Substitutions in a nanobody against a Flavobacteriales adhesin

The target is an auto-transporter adhesin head GIN domain-containing protein from unclassified Flavobacteriales, possibly one domain of it.

Target sequence: MKKIGIIFIGLLMASPLFSQSDVRLSVCGKTTVEISSLDKCRSVEADQDGFKVYGFTVSFETADKKVIKFSLENNEILGDALEAIKKHQPTSIKLSNINLINAGGESVETSDVTIGLK

Starting nanobody, numbered sequentially along the chain: QVQLVESGGGLVQAGASLRLSCAASGSLDVYRILGVGWYRQAPGKQRELVAAIWDIDGDTNYADSVKGRFTISRDRAKNMVYLQMNSLKPEDTAVYYCNFVLSRRGLYTPSWGQGTQVTVSS

The two are predicted to dock like this:
Amino acid sequence: MKKIGIIFIGLLMASPLFSQSDVRLSVCGKTTVEISSLDKCRSVEADQDGFKVYGFTVSFETADKKVIKFSLENNEILGDALEAIKKHQPTSIKLSNINLINAGGESVETSDVTIGLK
Amino acid sequence: QVQLVESGGGLVQAGASLRLSCAASGSLDVYRILGVGWYRQAPGKQRELVAAIWDIDGDTNYADSVKGRFTISRDRAKNMVYLQMNSLKPEDTAVYYCNFVLSRRGLYTPSWGQGTQVTVSS
Repeated sequence: MKKIGIIFIGLLMASPLFSQSDVRLSVCGKTTVEISSLDKCRSVEADQDGFKVYGFTVSFETADKKVIKFSLENNEILGDALEAIKKHQPTSIKLSNINLINAGGESVETSDVTIGLK
Repeated sequence: QVQLVESGGGLVQAGASLRLSCAASGSLDVYRILGVGWYRQAPGKQRELVAAIWDIDGDTNYADSVKGRFTISRDRAKNMVYLQMNSLKPEDTAVYYCNFVLSRRGLYTPSWGQGTQVTVSS
């Protein structure tokens, strides 16, 4: 993906990657969720209107210390990722490599997010 | 090479309704449409989101100031986007722009129209 936020305001040709977004990410509006609730809602959501997730990596550590990762091109924890979470019952998951887009068509840099699971 | 043309603006009294239209044409077939929306800009102010529809899940977003009064909709077959604006207030006065968020080869390219003026008098 090429992020091109080339619409510059000022003198410097600032990279679109220098944005420090205040947009926070959640799963269904929460940073801690019950694993059983993922059957009803598993959306990776921005906390501000006008932003949408188009991709992310979800990862977690199993009881035997192995890291499982899934890269998704959507805004929901679905498919093999959901089934792996149900199977391994991790106490948290990490969301990373988040492809967040604003309604103006610009990619927005975000920090990794840890979601507690119970 | 996508062109957007907004229409339907005008001068109206407070409490009136307007329906804005946005027609997209040109080389749309080479792009994936990720979302469509309406922004507005009043004189001396920054452009702000009014409403959006996201293709990935069909969800909509509205600015708090327009919730319950404005409705975004679209006709995918005709590449049309609409904004129904009810109970208009003087603070809705602005130039309204439509936007198609387009993707090609992994790059996101916003496409904007020239805008249509909405003026709401007391």

All structures and outcomes here are computed, and none has been checked by experiment.

Trial 1. The binder receives two substitutions, W to F at position 54 in CDR2 and Y to S at position 108 in CDR3. W54 packs against target G50, F51, K52, Y54, N102 and A103, while Y108 lies on target N99 and I101 and hydrogen-bonds to the former. Predicted affinity rises, and the pair becomes the running best. F54 keeps target G50, K52, N102 and A103, and S108 hydrogen-bonds to the backbone of target G105. Binder R32 gains a bond to the backbone of target E73, though a few other contacts lapse. The smaller ring may fit more easily, but neither substitution can be credited alone.

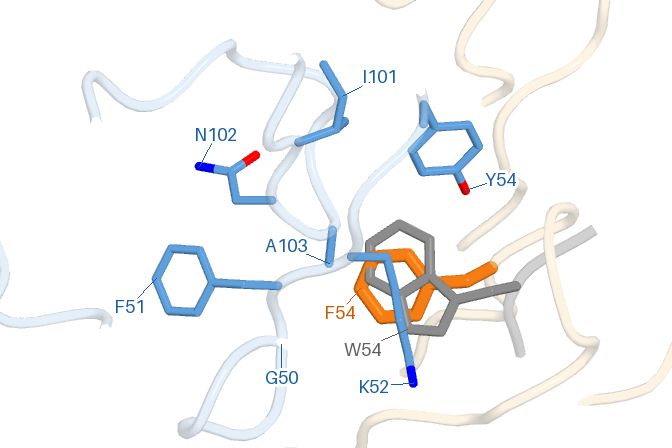
W to F at position 54 beside target G50, K52, Y54 and A103, with the old side chain gray, the new one orange and target residues blue. Dashes in these pictures mark polar contacts in a single prediction; the discussion ignores those that don't recur across predictions.

Trial 2. CDR3 takes N to H at position 99 and V to T at position 101. Binder N99 grazes target A103, and V101 rests on target G105. Predicted affinity is about the same, so the running best stands. The pose shifts: H99 only brushes target G104 and G105, T101 bonds to the G105 backbone, and binder S108 loses its bond there. With F54 also losing some packing, gains and losses seem to cancel.

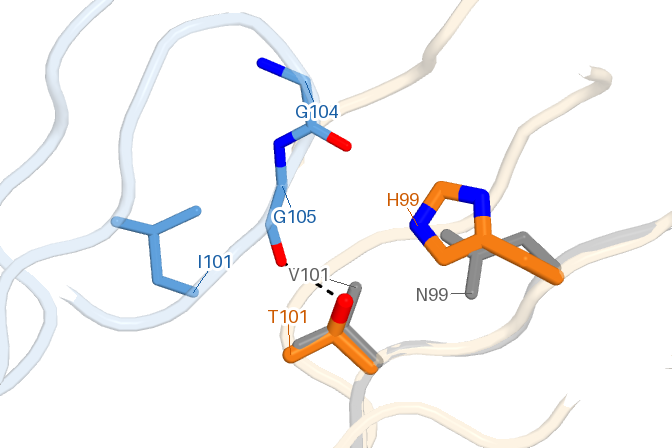
V to T at position 101 and N to H at position 99, with target I101, G104 and G105.

Trial 3. The substitution is L to T at position 34 in CDR1, where the leucine packs against target Y54 and bonds to it through the backbone. The calculation strongly disfavors it and finds no reliable pose. Threonine is shorter, more polar and branched near the backbone, so it probably covers the tyrosine ring poorly.

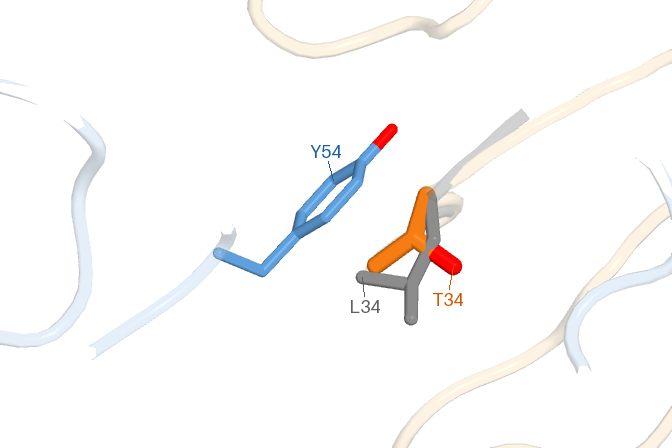
L to T at position 34, with target Y54.

Trial 4. CDR2 changes from N to H at position 61, which rests against target G50. Predicted affinity rises sharply, making this the running best. H61 retains G50, adds packing on target A103 and hydrogen-bonds to target D49. Its ring likely suits the spot by offering both a flat face for small loop residues and a donor for the carboxylate.

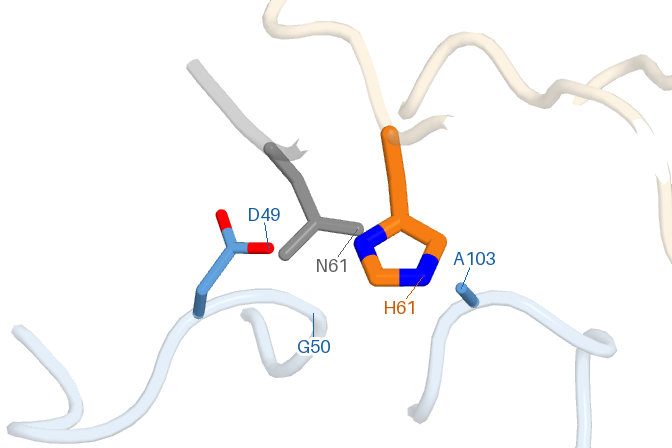
N to H at position 61, with target D49, G50 and A103.

Trial 5. Next comes D to N at position 57 in CDR2, where the aspartate packs on target K52 and forms a salt bridge with it. This is expected to reduce affinity greatly. The pose moves, leaving N57 in only glancing contact with target N75 and E76. The two side chains are nearly the same shape, so the lost charge is the likely cause.

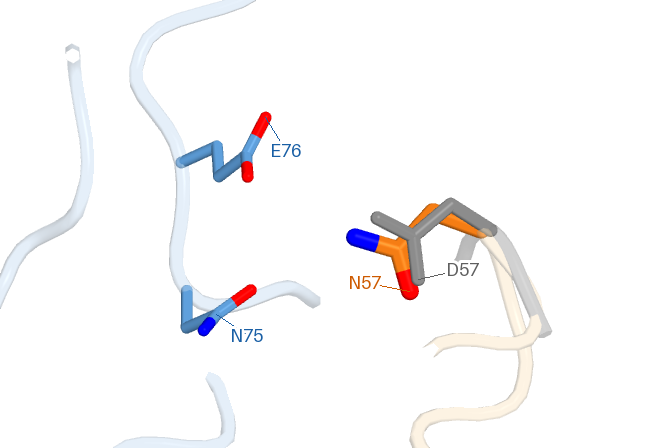
D to N at position 57, with target N75 and E76.

Trial 6. The binder takes L to Y at position 34 and S to D at position 108. L34 packs and bonds with target Y54, while S108 now just skims target G105. Predicted affinity falls steeply. Y34 keeps its hold on target Y54 and reaches target I101 and N99, whereas D108 finds no steady partner. The pose shifts, costing the hydrogen bonds from binder Y39 to target G104 and from binder D55 to target Y54. The larger ring may displace the binder, but the added charge could also be responsible.

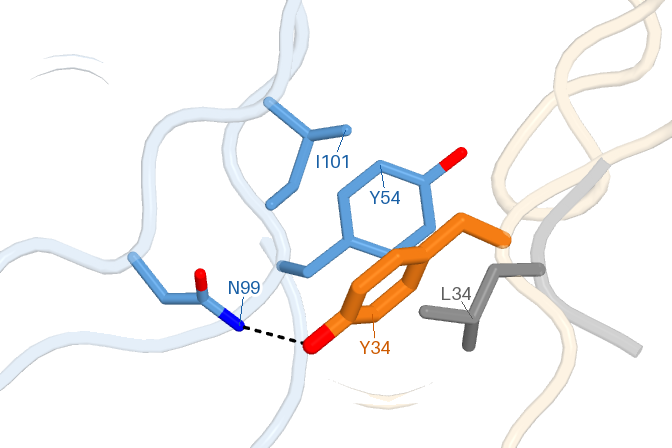
L to Y at position 34, with target Y54, N99 and I101.

Trial 7. L to T at position 34 is combined with I to L at position 56 in CDR2. L34 covers target Y54, and I56 sits among target K52, Y54, N74 and N75. The pair is heavily disfavored by the calculation, with no dependable placement of the binder. T34 does this by itself in trial 3, so the effect of L56 remains unknown.

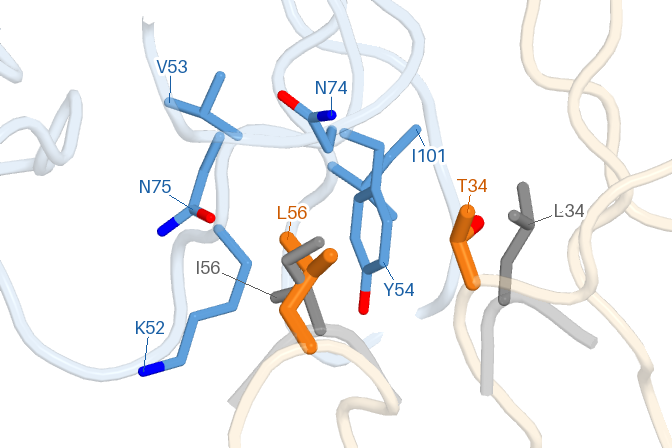
I to L at position 56 and L to T at position 34, with target K52, Y54, N74 and N75.

Trial 8. D to E at position 57 lengthens the side chain that pairs with target K52. Predicted affinity falls a long way. E57 keeps the salt bridge and hydrogen-bonds to target N75, but it also approaches the negative charge of target E76. That repulsion may outweigh the new bond, suggesting that reach matters here as well as charge.

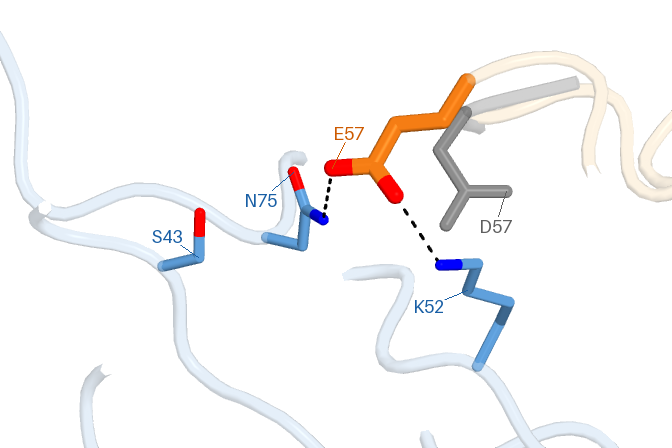
D to E at position 57, with target K52 and N75.

Trial 9. The substitutions are D to W at position 57, the partner of target K52, and S to G at position 108, which lightly touches target G105. Together they are expected to reduce affinity sharply, and no trustworthy complex emerges. Trading a salt bridge for a bulky ring is the likelier cause, though this trial cannot separate the two.

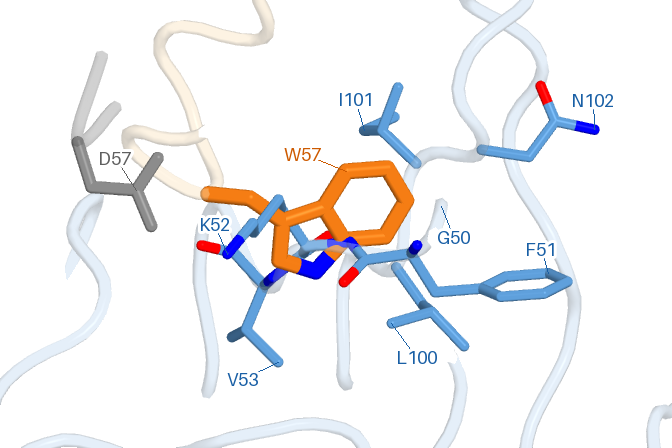
D to W at position 57, with target G50, F51, K52 and V53.

Trial 10. I to Y at position 56 replaces the side chain that packs against target K52, Y54, N74 and N75. The calculation disfavors this by a wide margin and leaves the pose uncertain. A long, rigid ring is probably too large for the space between these residues.

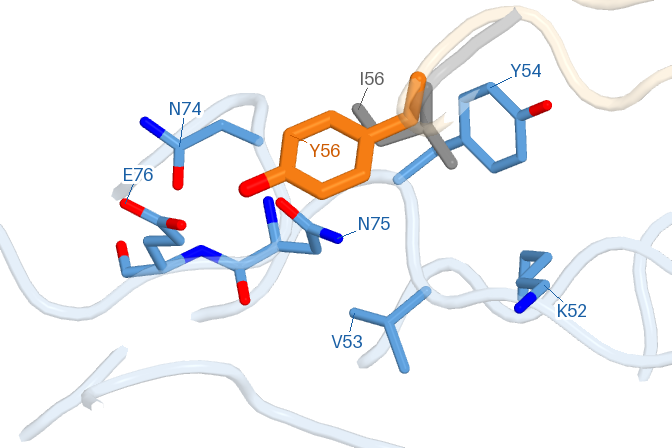
I to Y at position 56, with target K52, Y54, N74 and N75.

Trial 11. R to Q at position 32 in CDR1 accompanies D to N at position 57. R32 hydrogen-bonds to the backbone of target E73, and D57 pairs with target K52. Predicted affinity falls markedly, and the binder has no convincing pose. N57 is already very costly alone, so the share due to Q32 is unclear.

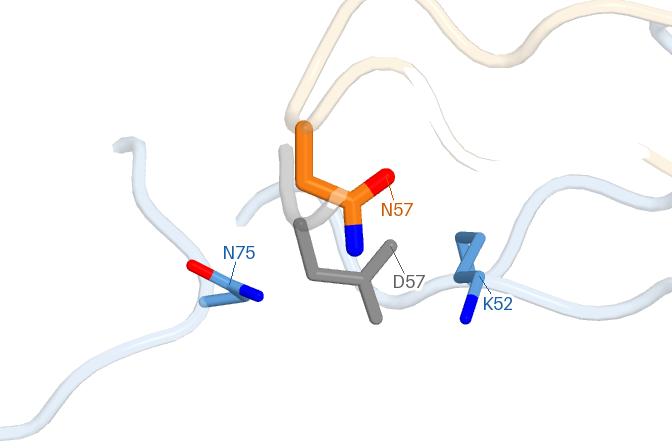
D to N at position 57, with target K52 and N75.

Trial 12. D to W at position 57 is now made alone, again replacing the partner of target K52. The calculation strongly disfavors it and cannot place the binder reliably. Tryptophan, large and uncharged, is therefore enough to account for the result of trial 9.

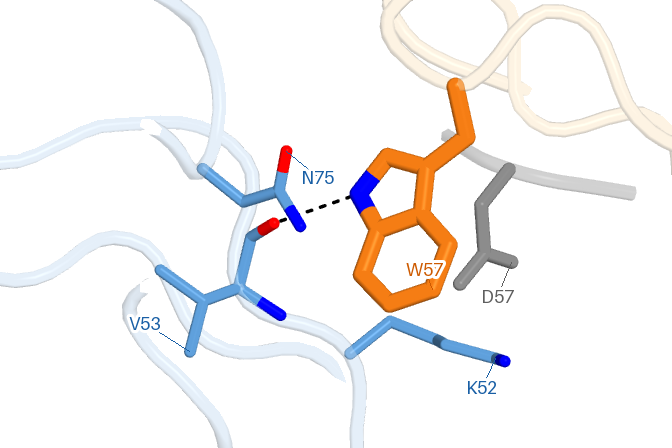
D to W at position 57, with target K52, V53 and N75.

Trial 13. D to K at position 57 reverses the charge facing target K52. A large fall in predicted affinity follows, with no credible pose. Two neighboring lysines would presumably repel where the aspartate attracts.

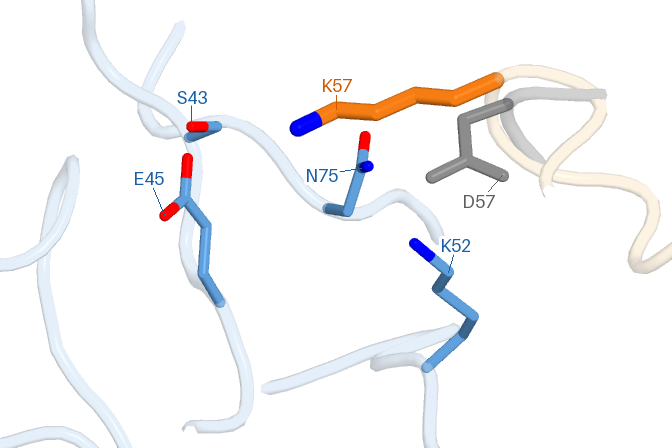
D to K at position 57, with target S43, E45, K52 and N75.

Trial 14. The substitution is I to K at position 56, where the isoleucine nestles against target K52, Y54, N74 and N75. It is expected to reduce affinity severely, and the complex is poorly defined. Lysine likely gives up compact hydrophobic packing while bringing a positive charge close to target K52.

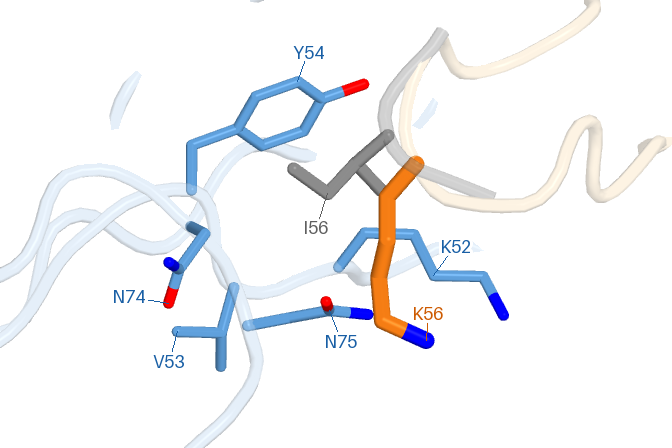
I to K at position 56, with target K52, Y54, N74 and N75.

Trial 15. CDR1 takes G to L at position 35, where the glycine makes no lasting contact with the target. The substitution is expected to enhance affinity and joins the running best. L35 packs on target A103, probably filling empty space with a nonpolar side chain that matches the alanine's methyl group.

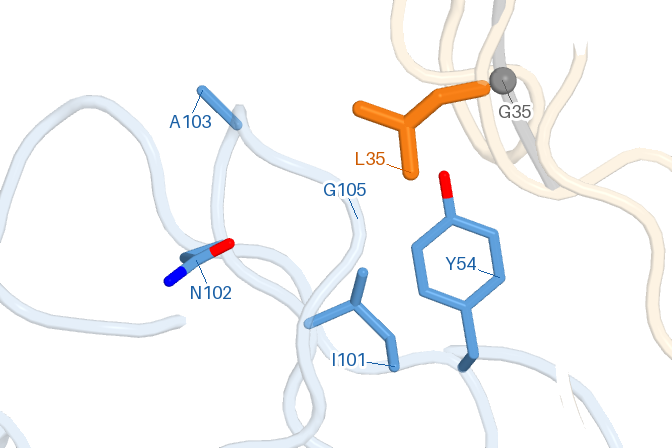
G to L at position 35, with target Y54, I101, A103 and G105.

Trial 16. CDR2 changes from D to T at position 55, whose backbone hydrogen-bonds to target Y54. Predicted affinity is essentially unchanged, and the running best keeps its aspartate. T55 makes the same bond, and a main-chain contact plausibly depends little on the side chain.

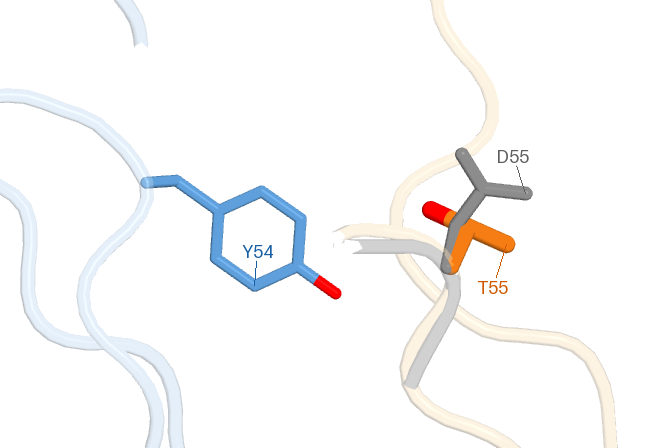
D to T at position 55, with target Y54.

Trial 17. F to L at position 54 replaces a ring that now spans target G50, K52, Y54, N102 and A103. The calculation heavily disfavors it and yields no dependable pose. Both tryptophan and phenylalanine support a modelled complex, so this patch seems to need a broad aromatic face that leucine lacks.

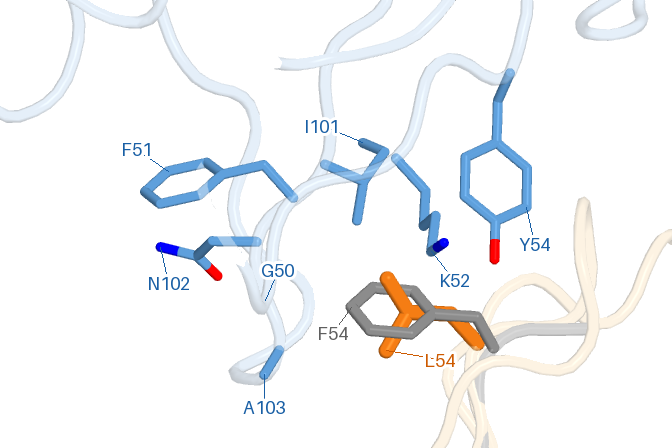
F to L at position 54, with target G50, K52, Y54, N102 and A103.

Trial 18. The substitution is R to I at position 32. The arginine at this stage packs on target Y54 and hydrogen-bonds to the backbones of target Y54 and E73. Predicted affinity falls, though less than in the earlier losses. I32 makes no steady contact, probably because it is shorter and has no side-chain hydrogen-bond donor.

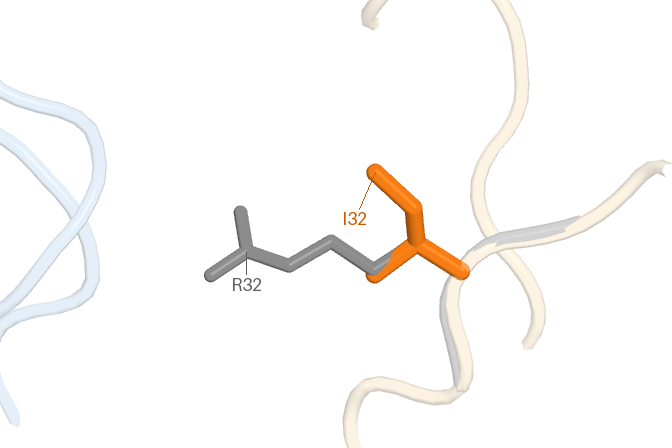
R to I at position 32, with no target residue close enough to be drawn.

The best design overall is that of trial 15, carrying W to F at position 54, Y to S at position 108, N to H at position 61 and G to L at position 35. Its interface is modelled with confidence, and its predicted affinity is far above that of the start.

Final sequence: QVQLVESGGGLVQAGASLRLSCAASGSLDVYRILLVGWYRQAPGKQRELVAAIFDIDGDTHYADSVKGRFTISRDRAKNMVYLQMNSLKPEDTAVYYCNFVLSRRGLSTPSWGQGTQVTVSS

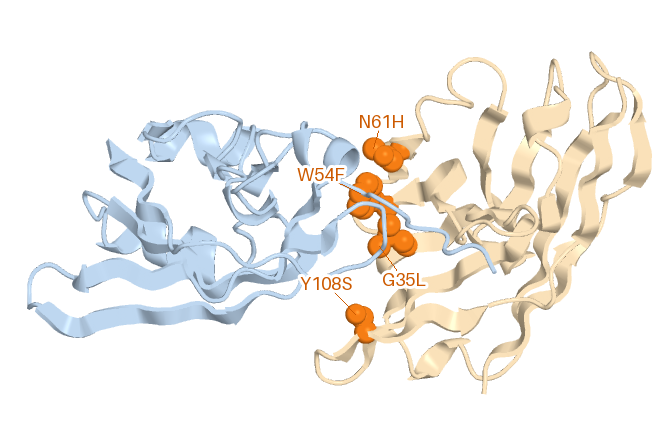
The final complex, with the target pale blue, the binder pale orange and the side chains that differ from the start as orange spheres.

The predictions favor a binder that grips the target strand bearing K52 and Y54 together with the neighboring loops. Target K52 calls for a short acid at binder position 57, and binder D59 supplies a second salt bridge. Around target Y54, the calculation prefers leucine at 34, compact hydrophobic isoleucine at 56 and a long hydrogen-bond donor, arginine, at 32. The patch from target D49 and G50 to A103 is best served by an aromatic ring at 54, histidine at 61 and leucine at 35. Position 55 tolerates threonine, and the paired changes at 99 and 101 make little difference.

The predictions argue against neutralizing, reversing or lengthening the acid at 57, placing tyrosine or lysine at 56, shrinking 34 to threonine, or giving up the ring at 54. They also warn against judging by new contacts alone, since a substitution can add a hydrogen bond and still be disfavored when it brings like charges together.